A binder for this site on the M67 family peptidase from Sphingomonas must cover exposed nonpolar side chains that lie among glutamates, aspartates and arginines. The chemical problem is to shield the former from water without stranding the charges of the latter. All structures and binding effects described here are computed predictions, and none has been measured.

Target sequence: MTVEISSAARETMLALAADNPLSEVCGLLFGQGSRIDAVTPVRNVAENPLANFELDPSALFAALREERAGGPTVLGYFHSHPNSLSRPSATDIAMARPDNLIWIIIGNELTAWRSTPFGFRQLRVH

Starting binder, 71 residues: NLERILALVRDYAEDLKRTSGSEIEVEEELTSKGDLIFRFYEDGKLWLIITFSKTSSGGYFPSAYIYREFR

Structure prediction before any mutation:
Amino acid sequence: MTVEISSAARETMLALAADNPLSEVCGLLFGQGSRIDAVTPVRNVAENPLANFELDPSALFAALREERAGGPTVLGYFHSHPNSLSRPSATDIAMARPDNLIWIIIGNELTAWRSTPFGFRQLRVH
Amino acid sequence: NLERILALVRDYAEDLKRTSGSEIEVEEELTSKGDLIFRFYEDGKLWLIITFSKTSSGGYFPSAYIYREFR
Repeated sequence: MTVEISSAARETMLALAADNPLSEVCGLLFGQGSRIDAVTPVRNVAENPLANFELDPSALFAALREERAGGPTVLGYFHSHPNSLSRPSATDIAMARPDNLIWIIIGNELTAWRSTPFGFRQLRVH
Repeated sequence: NLERILALVRDYAEDLKRTSGSEIEVEEELTSKGDLIFRFYEDGKLWLIITFSKTSSGGYFPSAYIYREFR
């Protein structure tokens, strides 16, 4: 299965990760179906942001309000790995729920995953 | 922070009640592992589940499942 990412969304995520090499940056993905059209960076409120990310939950509720009002659809999350690993960490796996959301992970490359009842399934990035 | 999460959920639920022409109910659950689950019903139909998974650092990671076939 495939996910498409707009040039603007890709550039935003890559730049944010590059500008913050010692912390996990994170944020929300927006678009339709399997196409990511936009992202919104969100403050990482984790106590140890080098090794973990915790999205500020106020950003999630703001996005849910906007979607209900006819705004863009929330598709999932992105975050970076300062250790350059481009797949879900043990922490990511422990936190994930089987909600079919898309996770974009930025390590030495950008990879995409869907959180399924069978675990993370990698998506082909276009 | 549990108190902040509860306030955010309450505020969101109040916004739904104020802006909806529908009956909104929220079911709350605390699991034995410390996860927080909020189930939102609109006119008796479950349409949103928000889960806050307890992290090893003591914080919470949010997850949302939306049943968009009812929209």

The binder meets the target mainly through its first helix and its third and fourth strands. Each trial applies swaps, chosen by a script, to the working design, the highest-ranking binder up to that point.

## Trial 1: Positions 12, 60 and 66

Y12G/Y60N/I66K underperforms the starting binder in silico by a wide margin and is set aside. Binder Tyr12 lies against target Phe61, Leu64 and Arg65, whereas glycine only grazes Phe61. On strand 4, Lys66 adds a salt bridge to target Glu67, while position 60 remains peripheral. The pose shifts, and removing a large side chain from the helix probably costs more than the new ion pair returns.

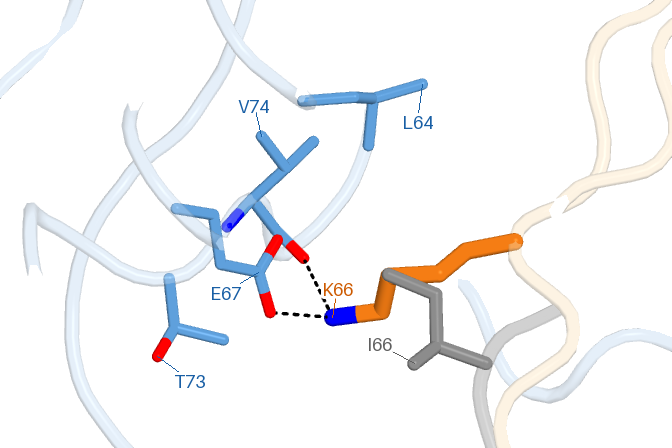
I66K beside target Leu64, Glu67, Thr73 and Val74, with the old side chain gray, the new one orange and target residues blue. Only one of the repeated predictions is pictured each time, with dashes for its possible hydrogen bonds; some don't hold up in repeat predictions, and the text doesn't count them.

## Trial 2: Positions 4, 61 and 66

R4W/F61I/I66L ranks lower, so the starting binder stays. Trp4 trades the helix's salt bridge with target Asp56 for packing against Asp56 and Pro57. On strand 4, binder Phe61 reaches target Phe53, Tyr77, Met95 and Trp103, but isoleucine reaches only Glu54 and Met95, suggesting that a short, branched chain underfills this aromatic pocket. Leu66 keeps the contact with target Leu64.

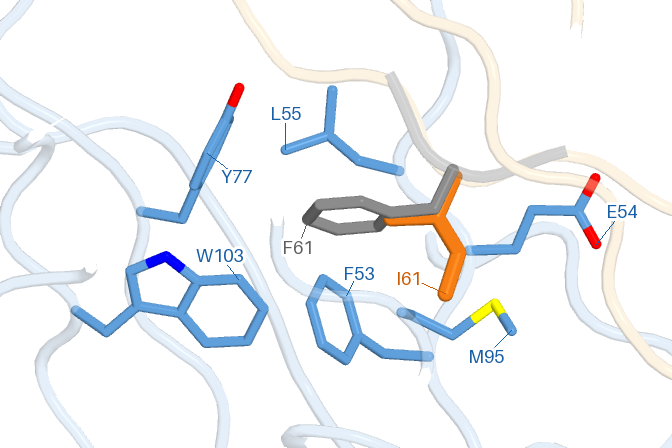
F61I among target Phe53, Glu54, Leu55, Tyr77, Met95 and Trp103.

## Trial 3: Positions 8 and 62

L8A/P62Y also ranks lower and is dropped. Ala8 retains target Pro57 and Phe61 but loses Ser58. Tyr62 still meets target Leu55 and Leu60, yet lacks the backbone hydrogen bond to Tyr77 seen with proline. Binder Thr55 and Ser57 also lose their hydrogen bonds to target Glu54, which may mean that the larger ring displaces the strand.

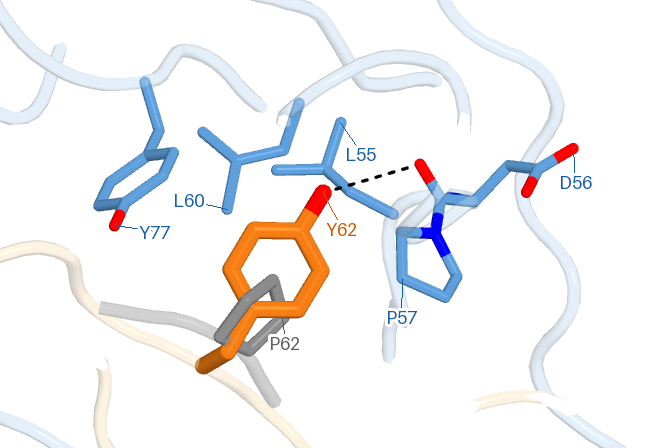
P62Y near target Leu55, Pro57, Leu60 and Tyr77.

## Trial 4: Positions 12, 47 and 61

Y12F/W47Y/F61M outperforms the starting binder in silico and becomes the working design. Phe12 keeps the partners of tyrosine, and position 47 remains marginal. Met61 gives up target Trp103 but adds Glu54 and Leu55 while holding Phe53, Tyr77 and Met95. Binder Leu48 and Ile50 now reach target Leu64. A flexible methionine may let the sheet settle more closely, though no swap is tested alone.

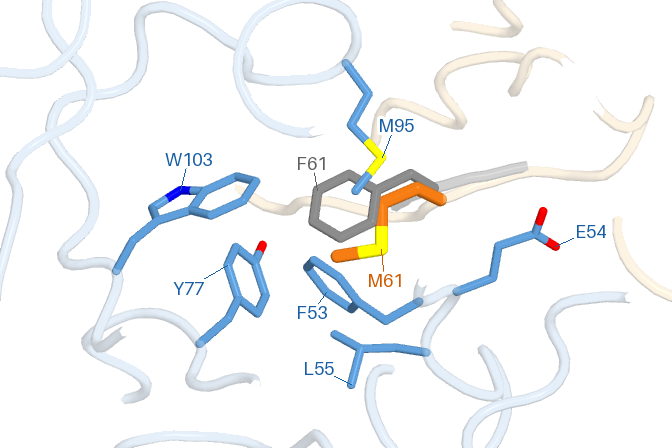
F61M among target Phe53, Glu54, Leu55, Tyr77, Met95 and Trp103.

## Trial 5: Positions 4 and 66

R4Y/I66V ranks higher, and both swaps are carried forward. Tyr4 replaces the salt bridge to target Asp56 with a hydrogen bond and lays its ring against Pro57, plausibly serving a polar and a nonpolar neighbour at once. Val66 largely withdraws from target Leu64 and Glu67, so close packing there appears dispensable.

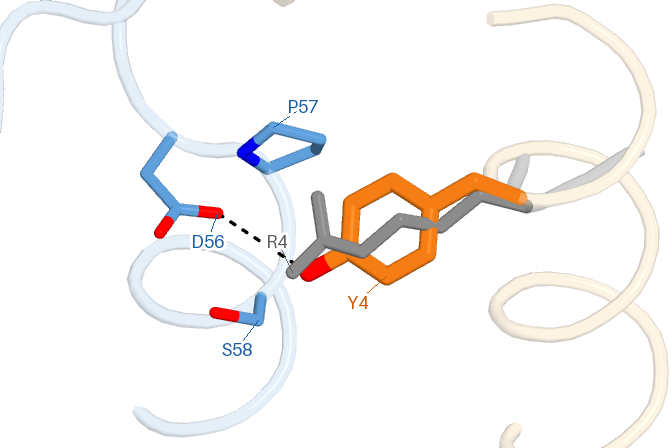
R4Y beside target Asp56, Pro57 and Ser58.

## Trial 6: Positions 8 and 59

L8F/G59D ranks far lower and is discarded. Phe8 loses leucine's contact with target Pro57, as do binder Phe52 and Pro62. At the start of strand 4, Asp59 puts a carboxylate near target Glu47 and Glu54, where glycine carried no charge. Crowding and repulsion are both plausible causes.

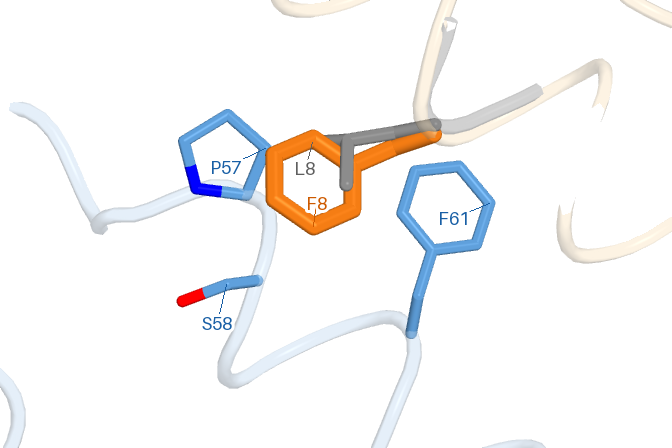
L8F against target Pro57, Ser58 and Phe61.

## Trial 7: Positions 12 and 60

F12L/Y60N ranks about level with the working design, which is retained. Leu12 loses target Leu64 but still covers Phe61 and Arg65, and binder Val9 now helps cover Phe61. Asn60 preserves a backbone hydrogen bond to target Glu54, which needs no particular side chain. Its apparent tolerance here points to the other swaps as the trouble in trial 1.

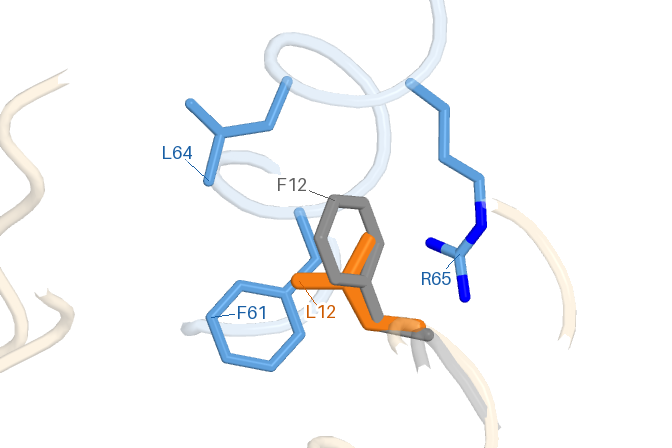
F12L against target Phe61, Leu64 and Arg65.

## Trial 8: Positions 47 and 52

With Y47K/F52I the binder underperforms in silico, and neither swap is kept. Both positions lie on strand 3, and neither new residue holds a lasting contact. Tyr47 was only brushing the target, but Phe52 rested on target Pro57 and Phe61, making its ring the likelier loss.

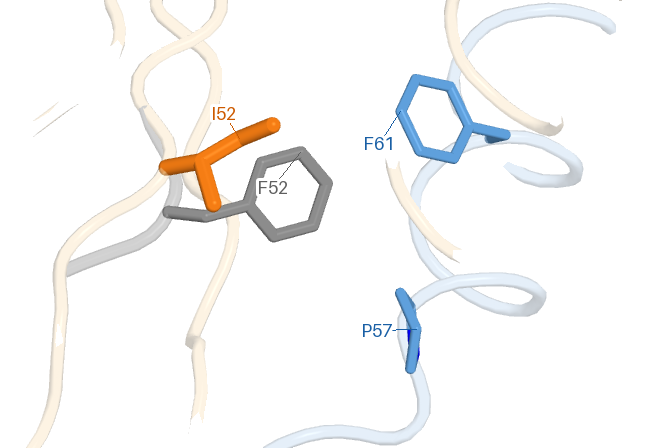
F52I near target Pro57 and Phe61.

## Trial 9: Positions 50 and 56

I50V/S56P outperforms the working design in silico and replaces it. Val50 releases target Leu64 but stays on Phe61. In the loop between strands 3 and 4, Pro56 meets target Thr91, where serine had no stable partner. Proline may also stiffen the loop, although the two swaps cannot be credited separately.

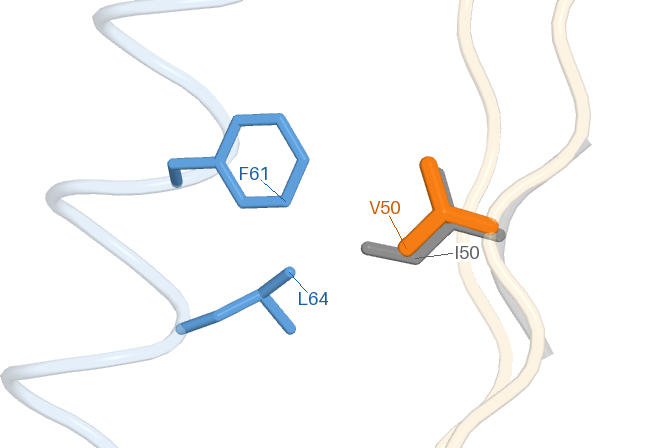
I50V beside target Phe61 and Leu64.

## Trial 10: Positions 4, 35 and 52

Y4A/D35E/F52W ranks far lower and is not adopted. Ala4 abandons target Pro57. On strand 2, Glu35 preserves the salt bridge to target Arg97, and Trp52 has the same partners as phenylalanine. Uncovering Pro57 is the visible loss, but the bulkier indole may also fit poorly.

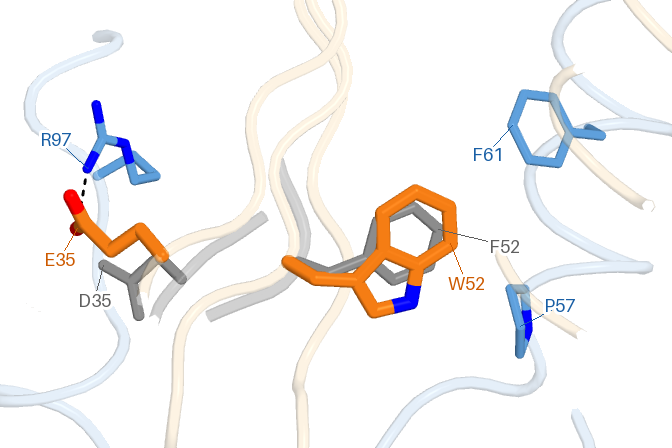
F52W and D35E with target Pro57, Phe61 and Arg97.

## Trial 11: Positions 63 and 66

The working design stands against S63D/V66H, which ranks lower. Binder Ser63 rests on target Tyr77. Aspartate adds a hydrogen bond to it and touches Arg97, but also approaches the like charge of Asp99, which may outweigh those gains. His66, like valine, scarcely engages the target.

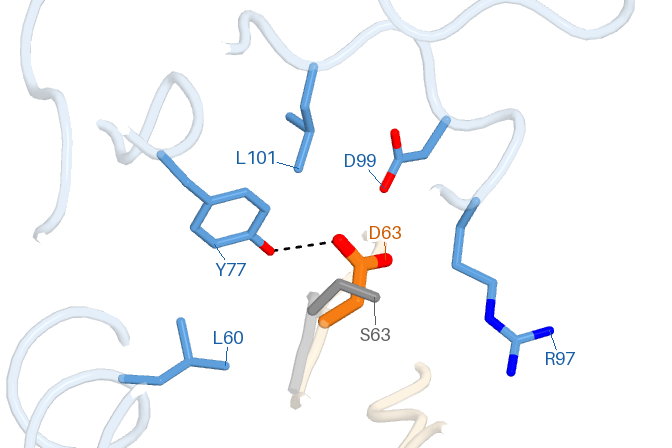
S63D among target Leu60, Tyr77, Arg97, Asp99 and Leu101.

## Trial 12: Positions 16 and 62

L16P/P62S underperforms heavily in silico and is dropped. Pro16 loses leucine's contact with target Arg68 and, lacking an amide hydrogen, probably distorts the helix. Binder Glu42 loses its salt bridge to the same arginine. Ser62 makes a backbone hydrogen bond to target Tyr77 but forfeits proline's packing on Leu55, Pro57 and Leu60.

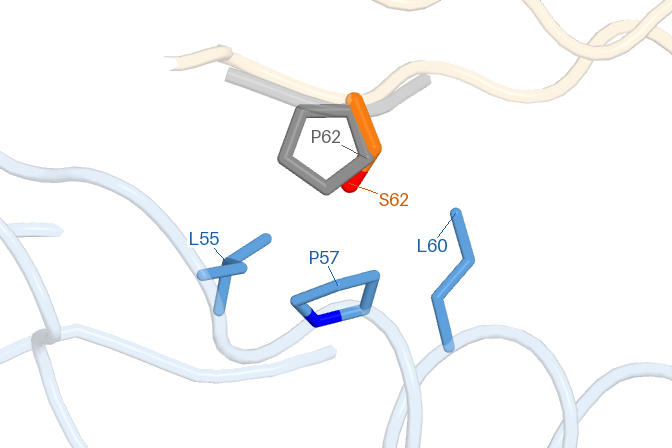
P62S near target Leu55, Pro57 and Leu60.

## Trial 13: Positions 52 and 61

F52W/M61Y ranks far below the working design and is discarded. Trp52 again keeps target Pro57 and Phe61. Tyr61 reaches target Trp103 and hydrogen-bonds to Asp92, but leaves Glu54, Leu55 and Tyr77. Binder Thr55 and Pro56 lose target Glu54 and Thr91, respectively, as though the added bulk lifts the loop away.

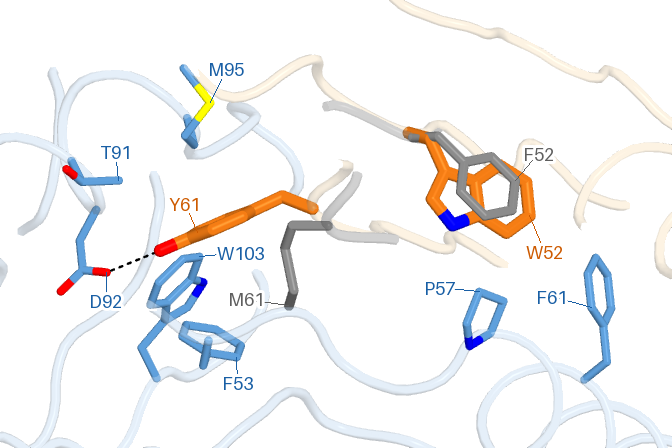
M61Y and F52W with target Phe53, Pro57, Phe61, Asp92, Met95 and Trp103.

## Trial 14: Positions 12, 48 and 63

F12E/L48Y/S63I falls far lower in the ranking and is not kept. Glu12 forms salt bridges with target Arg65 and Arg68, but loses Leu64 and sets a charge against Phe61. Tyr48 also loosens from target Leu64. Ile63 extends to target Arg97 and Asp99, while binder Ala64 loses its backbone hydrogen bond to target Tyr77. The new ion pairs seem a poor exchange for nonpolar cover.

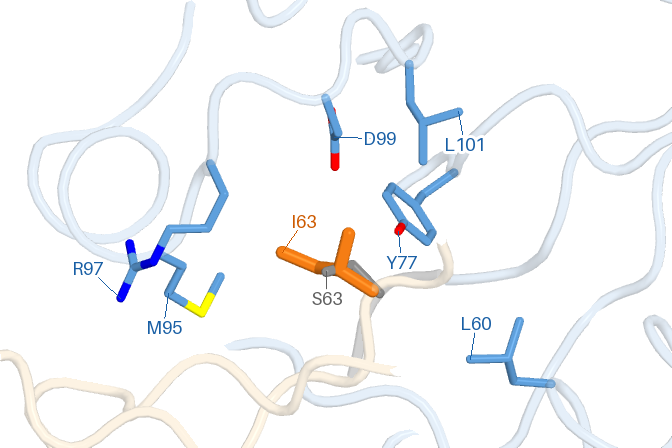
S63I among target Leu60, Tyr77, Met95, Arg97 and Asp99.

## Trial 15: Positions 12 and 20

F12Q/S20N underperforms sharply in silico, leaving the working design unchanged. Gln12 hydrogen-bonds to target Arg65 and touches Phe61 but not Leu64, while position 20 only skims target Arg68 before and after. Leucine lost Leu64 too without an evident penalty, so polarity against target Phe61 is the more likely problem.

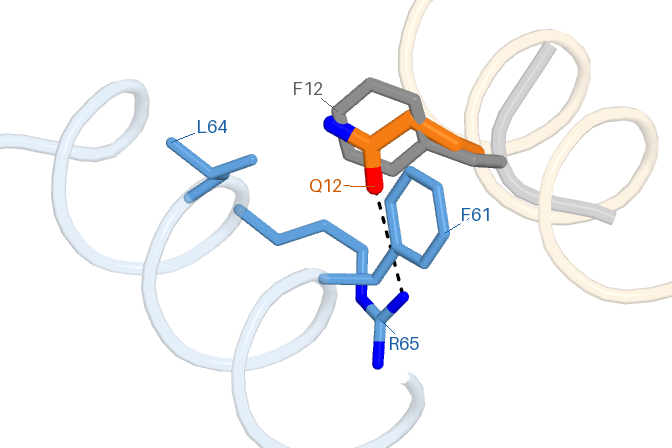
F12Q against target Phe61, Leu64 and Arg65.

## Trial 16: Positions 8 and 16

L8Q/L16R ranks much lower and is set aside. Gln8 loses target Pro57 and brings an amide against Phe61. Arg16 still touches target Arg68, as leucine did, but now pairs like charges. Both changes probably weaken the helix's predicted hold.

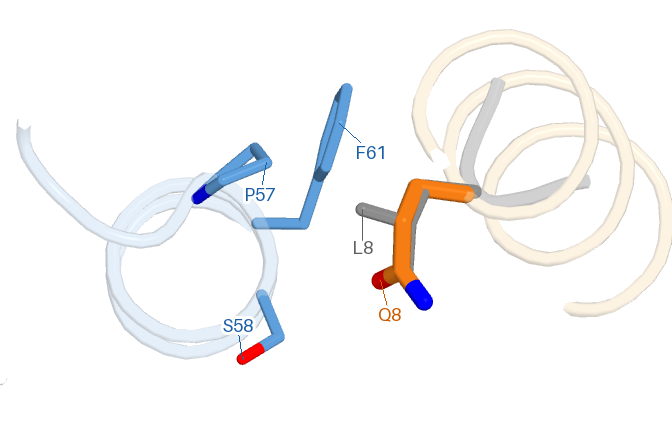
L8Q against target Pro57, Ser58 and Phe61.

## What the target asks of a binder

The best design overall comes from trial 9 and carries R4Y/Y12F/W47Y/I50V/S56P/F61M/I66V. It ranks far higher than the starting binder, and its interface is predicted with confidence.

Final sequence: NLEYILALVRDFAEDLKRTSGSEIEVEEELTSKGDLIFRFYEDGKLYLIVTFSKTPSGGYMPSAYVYREFR

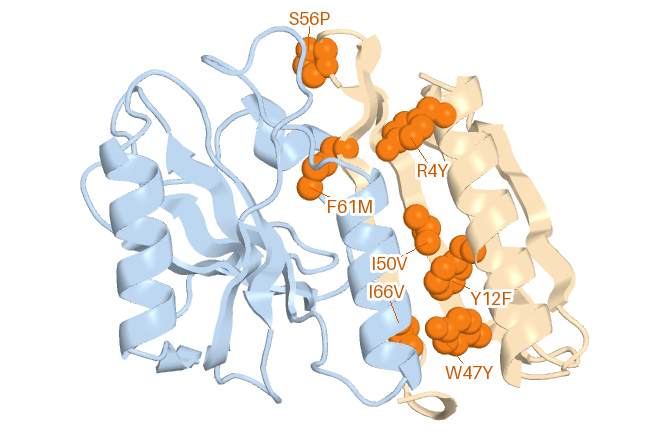
The final complex, with the target pale blue, the binder pale orange and side chains that differ from the start as orange spheres.

Because swaps were always combined, preferences at single positions are inferences. The predictions favor nonpolar cover over target Pro57, Phe61 and Leu64. The binder's helix supplies tyrosine at 4, leucine at 8 and phenylalanine or leucine at 12, with Leu16 beside target Arg68. Strand 3 completes the cover with Leu48, Val50 and Phe52.

On the binder's fourth strand, the predictions favor flexible methionine at 61 for the pocket around target Phe53, Tyr77 and Met95, proline at 62 against target Leu55 and Leu60, and a small, neutral residue at 63. Proline suits loop position 56, while positions 60 and 66 appear to need little side-chain contact. Around the rim, binder Asp15, Asp35, Glu42 and Arg71 pair with target Arg65, Arg97, Arg68 and Glu67, respectively.

The predictions disfavor polar residues at binder positions 8 and 12, glycine at 12, proline within the helix and tryptophan at 52. They also disfavor acids near target Glu47, Glu54 or Asp99 and a base beside target Arg68. Added hydrogen bonds and salt bridges do not rescue these designs when nonpolar packing is given up.